# Side-chain swaps in a nanobody against FtsZ-localized protein A

A protein surface that mixes charged and hydrophobic groups poses a double problem: a binder must cover the nonpolar side chains while replacing the hydrogen bonds that their polar neighbours would otherwise make with water. The site studied here, on FtsZ-localized protein A from Caulobacter vibrioides, was of this kind. Glutamates and arginines lay among valines, leucines and prolines, spread over helices, strands and loops.

Target sequence: MSVERTLHHFPLDPASRQVRLALGEKRLPFVEMQVRYWEMPPEFTSLNPSGMPPVLVETKHQRNLVICETRAILEHIEETETEPPLLGRDPAERAEARRLLQWFDRKFDNEVNGFLLHEKMEKRLLRMGAPDLAALRQGREALRMHLGYIESLLQTRDWLAGRRMSLADFAAAAHLSVIDYFGDVPWKDFQAAKTWYMKLKSRPCFRPILADRWPGLAPAAHYDDLDF

Starting nanobody sequence: EVQLVESGGGVVQPGGSLRLSCAASGFTFRNALLYWYRQAAGIERELIASINSSLTTYYADSVKGRFTISRDNSENTMYLQMNSLRAEDTGLYYCVKAGERPPDDPGGIIENHWGQGTLVTVSS

Structure prediction before any mutation:
């Protein structure tokens, strides 16, 4: 009870959503402070030189511990709030969970978000004109390859990193959830991935994610349906 | 030197209103993240509202709909308009400026800047 948590975040940011899911799954209260990071607010950039959310601030006795960068935040939470464990109990389990965290935060982000979220979200936030159709096709093709990879993992695993739900599942779900907000996930062609995602979508920690709305960026009609 | 001076506290009946002010100096006011905290007797300080340089606000559930935070960058002053006051709103109200991490600070720990507080008493 002695630690006050504040998360500086953007609701439609996959990195921010990973931290929100982790805090929610561990039932840790936190204050949400929304940041319009594309406007580079001076108080935010002085807090994190990269200028990107999320940033977790933990306050105890009026002193702030500021933790920047998604992976650093997630590891800190796992080290200081051990239940329920979200990273695995032995080194091999943790290595696979961390591998998949990196997969989604680098490869998925570059190949999918860099096209789909850039064209459909960032251009709108920055008023940069209409989406480029070729870029959208490229992002959608990459998304299908990533969904296929998820399904290949699920052929032999209950969860993406193995037998237990982990931060790897939250990373994947956080990234997919933002794309699903814009209606671009082809769920009908990837039934195993859909079934896996539905298990995550139905968790209490996911409810705030499904409630997110940003002015001028309406979600797809099915976005908050648990039985889609 | 950062200075934060609260004013406008006082005694008010339930259902009444007060407007708190925080006069600030010693920093670039328009660039700051600012807070109101309150502290009731025997309780830890509670963040009740915040406003950033983009005018994005946060309110604690206990005050949402009744309190309004605002800032006047030309006068370096932050305000808290408190309406529909209740007995549980009684406490010491602090103006707070968020600390800023210099880009080369390796520690990751920063301290906020606090005013002395202004007392609000809601009693019948």
């Amino acid at each position: 009870m002695s630690v006050e948590r504040t998360l500086h975040h953007f609701p439609l940011d996959p990195a921010s959503r990973q931290v929100r899911l982790a805090l929610g799954e561990k039932r840790l209260p936190f204050v949400e402070m929304q940041v319009r990071y594309w406007e580079m607010p001076p108080e935010f950039t002085s807090l994190n030189p990269s200028g990107m959310p999320p940033v977790l601030v933990e306050t105890k006795h009026q002193r702030n511990l500021v933790i920047c960068e998604t992976r650093a935040i997630l590891e800190h939470i796992e080290e200081t709030e051990t239940e329920p464990p979200l990273l695995g109990r032995d080194p091999a389990e943790r290595a696979e969970a961390r591998r998949l965290l990196q997969w989604f935060d680098r490869k998925f982000d570059n190949e999918v978000n860099g096209f789909l979220l850039h064209e459909k979200m960032e251009k709108r936030l920055l008023r940069m004109g209409a989406p480029d159709l070729a870029a959208l096709r490229q992002g959608r093709e990459a998304l299908r390859m990533h969904l296929g990879y998820i399904e290949s993992l699920l052929q032999t695993r209950d969860w993406l990193a193995g037998r237990r739900m982990s931060l790897a599942d939250f990373a994947a779900a956080a990234h997919l959830s933002v794309i699903d907000y814009f209606g671009d996930v082809p769920w009908k062609d990837f039934q195993a991935a859909k079934t896996w995602y539905m298990k995550l979508k139905s968790r209490p920690c996911f409810r705030p994610i499904l409630a997110d709305r940003w002015p001028g960026l309406a979600p797809a009609a099915h976005y908050d349906d648990l039985d889609f | 030197e950062v200075q934060l001076v609260e004013s406008g506290g006082g005694v008010v009946q339930p259902g009444g209103s007060l407007r708190l002010s925080c006069a600030a100096s010693g920093f670039t006011f328009r660039n700051a993240l600012l807070y109101w905290y309150r502290q009731a007797a025997g309780i830890e300080r509670e963040l009740i509202a915040s406003i950033n340089s983009s005018l994005t606000t946060y309110y604690a559930d206990s005050v949402k709909g009744r309190f309004t935070i605002s800032r006047d960058n030309s006068e370096n002053t932050m305000y808290l308009q408190m309406n529909s006051l209740r007995a549980e709103d009684t406490g010491l109200y602090y103006c707070v400026k968020a600390g800023e991490r210099p880009p080369d600070d390796p520690g990751g720990i920063i301290e906020n800047h606090w005013g002395q507080g202004t007392l609000v008493t809601v009693s019948s």

All structures and effects on binding reported here were computed, and none was measured. Residues are numbered sequentially along each chain, without an antibody numbering scheme. Each step made one swap in the parent sequence, meaning the best design up to that point, and was compared with it.

In the starting model, the binder's first two recognition loops, CDR1 and CDR2, met the target's helical residues Glu39, Pro42 and Glu43 and a strand carrying Val31, Met33 and Gln34. The third loop, CDR3, lay along the target strand from Arg63 to Val66.

Step 1. The swap Asn112→Thr in CDR3 was predicted to destabilize the complex greatly. Asparagine had formed a hydrogen bond with target Asn64, whereas the threonine variant could not be placed reliably on the target. Threonine branches close to the backbone and may have disturbed the loop, but the cause remained uncertain. Asn112 was retained.

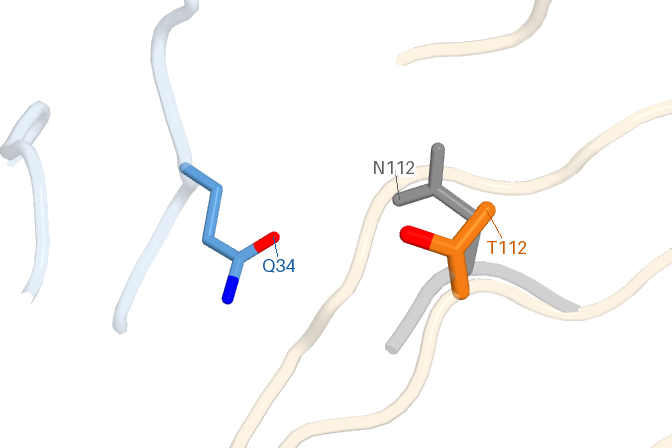
The Asn112→Thr swap near target Gln34, with the earlier binder superimposed on the new pose, the old side chain in gray, the new one in orange and the target in blue. Throughout, dashed lines are the polar contacts of just the one model drawn; the text goes by what most predictions agree on, which may be fewer bonds.

Step 2. With Arg101→His, also in CDR3, the design was far inferior by the score. Arginine had donated a hydrogen bond to the backbone of target Leu47 and rested against target Val66. The variant gave no dependable binding geometry, perhaps because a short, rigid ring could not reach both partners. The swap was discarded.

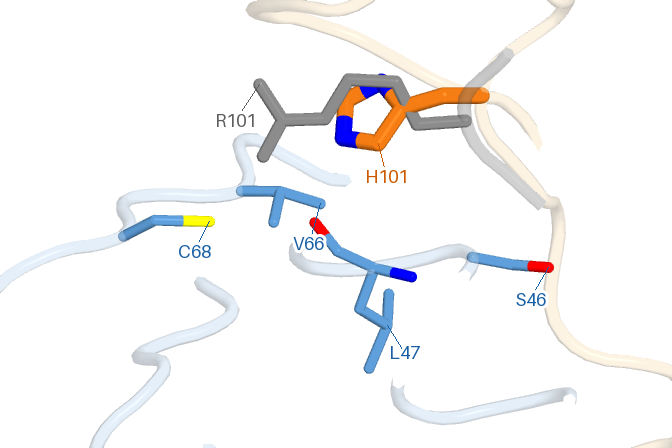
Binder Arg101→His, shown with target Ser46, Leu47, Val66 and Cys68.

Step 3. At the same position, Arg101→Leu underperformed in silico by a wide margin, and the parent sequence stood. The model did not settle on a trustworthy arrangement of the two proteins. Leucine offers hydrocarbon surface but no side-chain hydrogen bond donor, which suggested that hydrophobic character alone could not replace arginine.

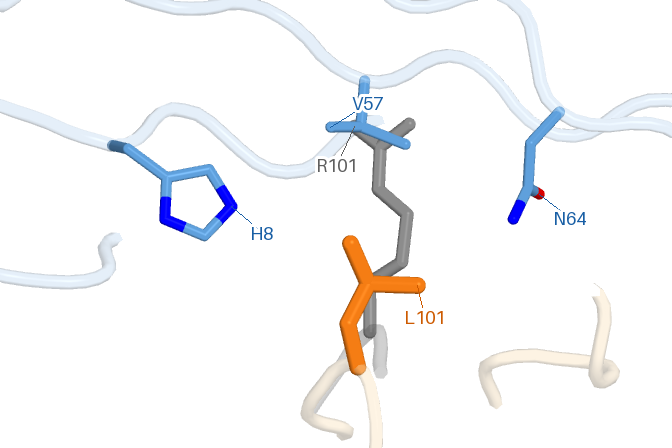
Binder Arg101→Leu with target His8, Val57 and Asn64, the earlier binder overlaid on the new pose.

Step 4. After Leu33→Tyr in CDR1, the modelled interaction became much weaker. Leucine had lain against target Glu43, while the placement of the tyrosine variant was too uncertain for contacts to be assigned. The larger aromatic ring may have crowded this part of the interface. Leucine was kept.

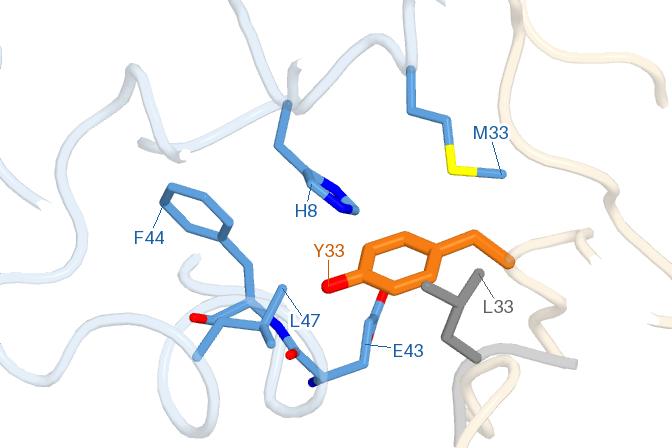
Binder Leu33→Tyr among target His8, Met33, Glu43, Phe44 and Leu47.

Step 5. The CDR2 swap Tyr58→Val was expected to hurt binding severely and was not adopted. Tyrosine had made contact with target Val31, and without it no credible pose emerged. Although valine is hydrophobic, it was probably too short to cover the same patch of the target strand.

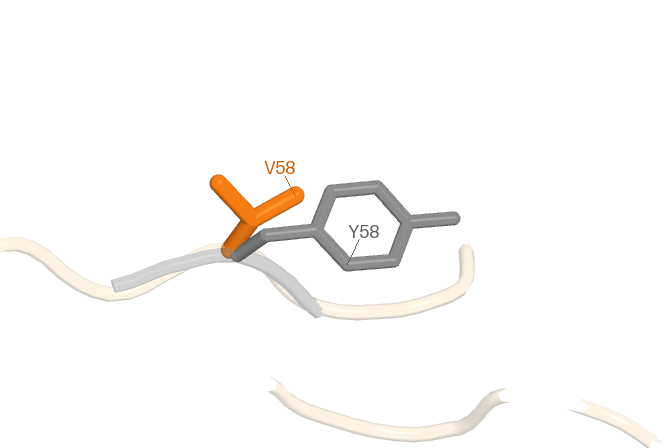
Binder Tyr58→Val, with the earlier binder superimposed on the new pose.

Step 6. Ile110→Ala in CDR3 was inferior by the score, so isoleucine stayed. The original residue had formed a main-chain hydrogen bond with the backbone of target Asn64 and nestled against target Asn64 and Val66. The alanine variant could not be positioned with confidence. Because alanine has the same backbone groups, lost side-chain packing was the likelier cause.

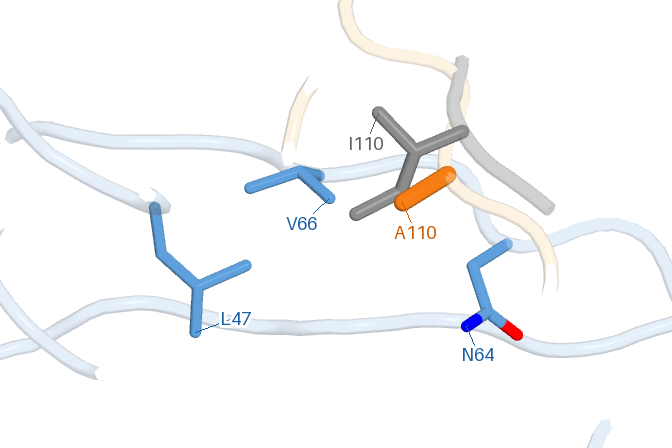
Binder Ile110→Ala beside target Leu47, Asn64 and Val66.

Step 7. Arg101→Gln in CDR3 was predicted to destabilize the complex markedly. No reliable structure showed what became of arginine's contacts with target Leu47 and Val66. Glutamine is flexible and can donate hydrogen bonds, yet it fared like histidine and leucine. Arginine's length, its positive charge or both therefore appeared to matter, and it remained in place.

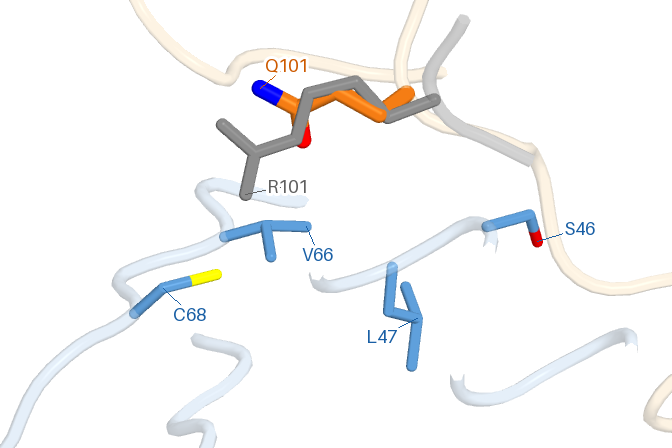
Binder Arg101→Gln, drawn with target Ser46, Leu47, Val66 and Cys68.

Step 8. The CDR3 swap Ile109→Tyr outperformed the parent sequence in silico by a large margin. Isoleucine had touched target Arg63 and Leu65, and tyrosine covered both of these as well as Asn64 between them. Binder Ile110 also gained a backbone hydrogen bond to target Asn64, while binder Asn112 lost its bond to that residue. The broad ring plausibly suited the leucine and the flat face of the arginine, seating the loop better along the strand. The lost bond was evidently dispensable here, so it may not explain step 1. Tyr109 was carried forward.

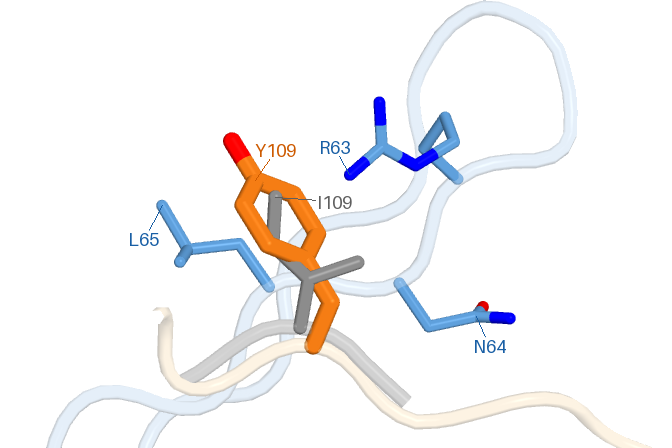
Binder Ile109→Tyr alongside target Arg63, Asn64 and Leu65.

Step 9. Ala98→Gln, near the start of CDR3, left the modelled interaction essentially unchanged. Alanine had made no consistent contact with the target, whereas glutamine formed a hydrogen bond to the backbone of target Glu43 and leaned on target Leu47. The added contacts brought no net benefit, possibly because ordering a flexible amide and stripping away its water offset them. The parent sequence kept alanine.

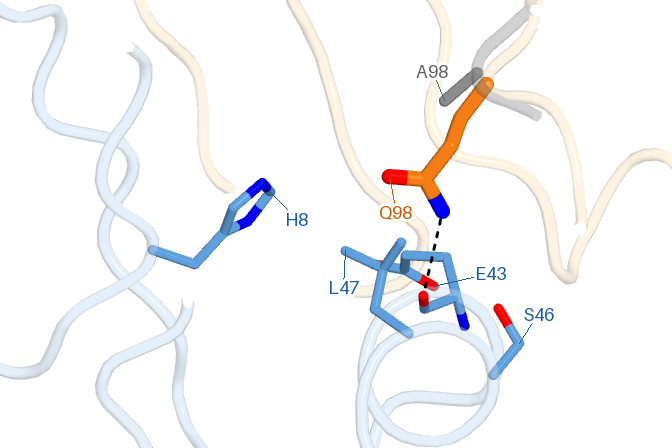
Binder Ala98→Gln with target His8, Glu43, Ser46 and Leu47.

Step 10. In CDR2, Thr56→Asp was predicted to stabilize the complex. Threonine had sat against target Gln34, while aspartate instead lay against target Arg36 and formed a salt bridge with it. Pairing a carboxylate with this positively charged loop residue was the probable source of the gain. Elsewhere, binder Arg101 exchanged its hydrogen bond to the backbone of target Leu47 for a packing contact with that residue. Asp56 joined Tyr109 in the parent sequence.

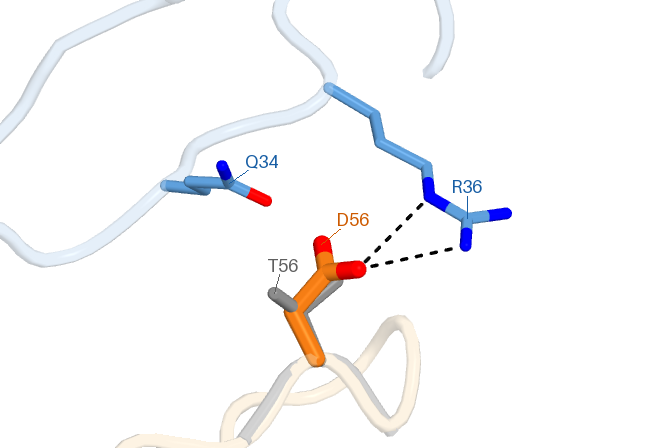
Binder Thr56→Asp near target Gln34 and Arg36.

Step 11. Leu33→Gln in CDR1 slightly underperformed in silico and was set aside. Both side chains rested on target Glu43, but the surrounding contacts shifted. Binder Leu47 moved from target Val31 to Met33, and binder Asp56 picked up target Gln34. Binder Glu100 and Arg101 lost their packing against target Ser46 and Leu47, respectively. Binder Glu44 also came close to the similarly charged target Glu4. These scattered changes may have produced the small penalty, though none could be singled out.

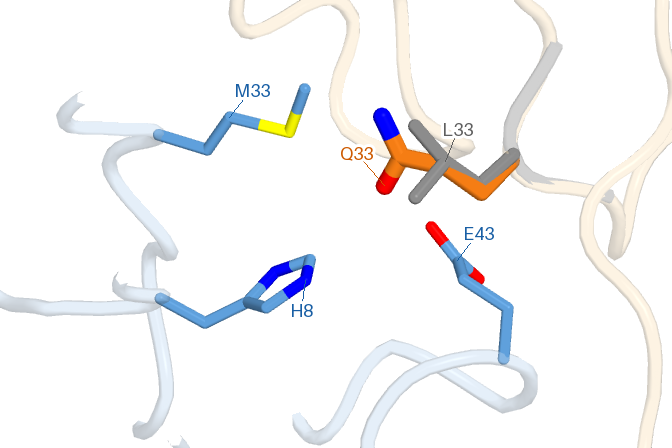
Binder Leu33→Gln, shown with target His8, Met33 and Glu43.

Step 12. With Tyr109→Ile, which restored the starting residue in CDR3, the modelled interaction became weaker. Isoleucine still touched target Arg63, Asn64 and Leu65. However, binder Gly108 lost its main-chain hydrogen bond with target Val66, and binder Ile110 no longer lay against target Asn64. Binder Glu44 again approached target Glu4, and new hydrogen bonds from binder Arg101 to target Ser46 and Val66 did not compensate. This supported the idea that tyrosine helped hold its neighbours on the strand, and it was retained.

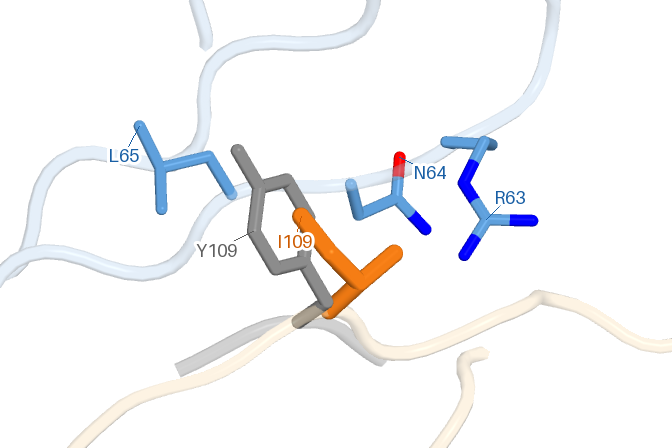
Binder Tyr109→Ile beside target Arg63, Asn64 and Leu65.

Step 13. The adjacent swap Gly108→Met was expected to help binding slightly. Methionine kept glycine's backbone pairing with target Val66 and added no contact of its own. Binder Arg101, meanwhile, gained a hydrogen bond from its backbone to target Ser46, another to the backbone of target Leu47, and contact with target Val66. The benefit may thus have been indirect, since replacing glycine restricts a loop's flexibility. Met108 entered the parent sequence.

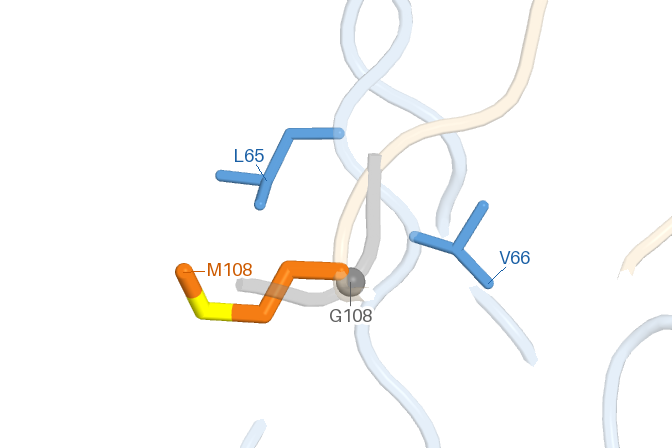
Binder Gly108→Met with target Leu65 and Val66.

Step 14. Ser53→Met in CDR2 was far inferior by the score. Serine had engaged target Glu43 through both backbone and side-chain hydrogen bonds, which methionine gave up to lie against target Pro41 and Pro42. Binder Leu33 shifted its packing from target Glu43 to Met33 while its backbone bonded to Glu43, and binder Asn52 bonded to the backbone of target Gln34. Binder Asn31 lost contact with target Pro42, and binder Arg101 lost its bond to target Ser46. The new contacts apparently could not replace a small hydroxyl donor next to a carboxylate, and serine was kept.

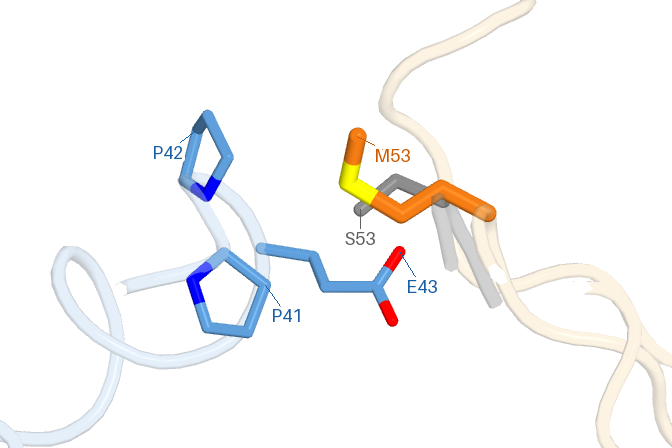
Binder Ser53→Met near target Pro41, Pro42 and Glu43.

The best design overall was the one from step 13, which combined Thr56→Asp, Gly108→Met and Ile109→Tyr. It was far superior to the starting nanobody by the score, and its interface was predicted with confidence. In that model, binder Tyr109 also formed a hydrogen bond with target Arg63, and the binder's framework residues Tyr37 and Glu44 bonded to target Glu4 and Ser2, respectively.

Final nanobody sequence: EVQLVESGGGVVQPGGSLRLSCAASGFTFRNALLYWYRQAAGIERELIASINSSLDTYYADSVKGRFTISRDNSENTMYLQMNSLRAEDTGLYYCVKAGERPPDDPGMYIENHWGQGTLVTVSS

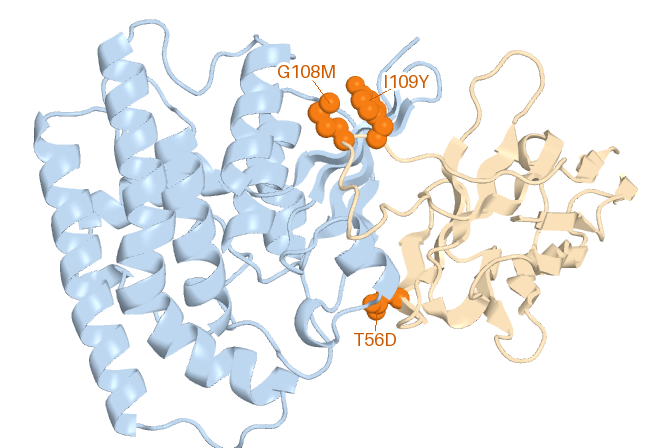
The whole final complex, with the target in pale blue, the binder in pale orange and the side chains that differ from the start as orange spheres.

Taken together, the predictions favored a binder whose CDR3 paired backbone to backbone with target Asn64 and Val66 and covered that strand with substantial side chains. Tyrosine at binder position 109 gave the largest gain, isoleucine was preferred to alanine at 110, and methionine had a slight edge over glycine at 108. The preferred polar residues each had a matching partner: a long, cationic Arg101 reaching the backbone of target Leu47, a small Ser53 donating to target Glu43, and an acidic Asp56 facing target Arg36. Leucine at binder position 33 and an aromatic ring at 58 supplied further packing.

The predictions disfavored shortening binder Arg101, trimming Tyr58, Tyr109 or Ile110, and placing tyrosine at 33, methionine at 53 or threonine at 112. Glutamine cost a little at binder position 33 and gained nothing at 98, where additional contacts alone did not strengthen the modelled interaction.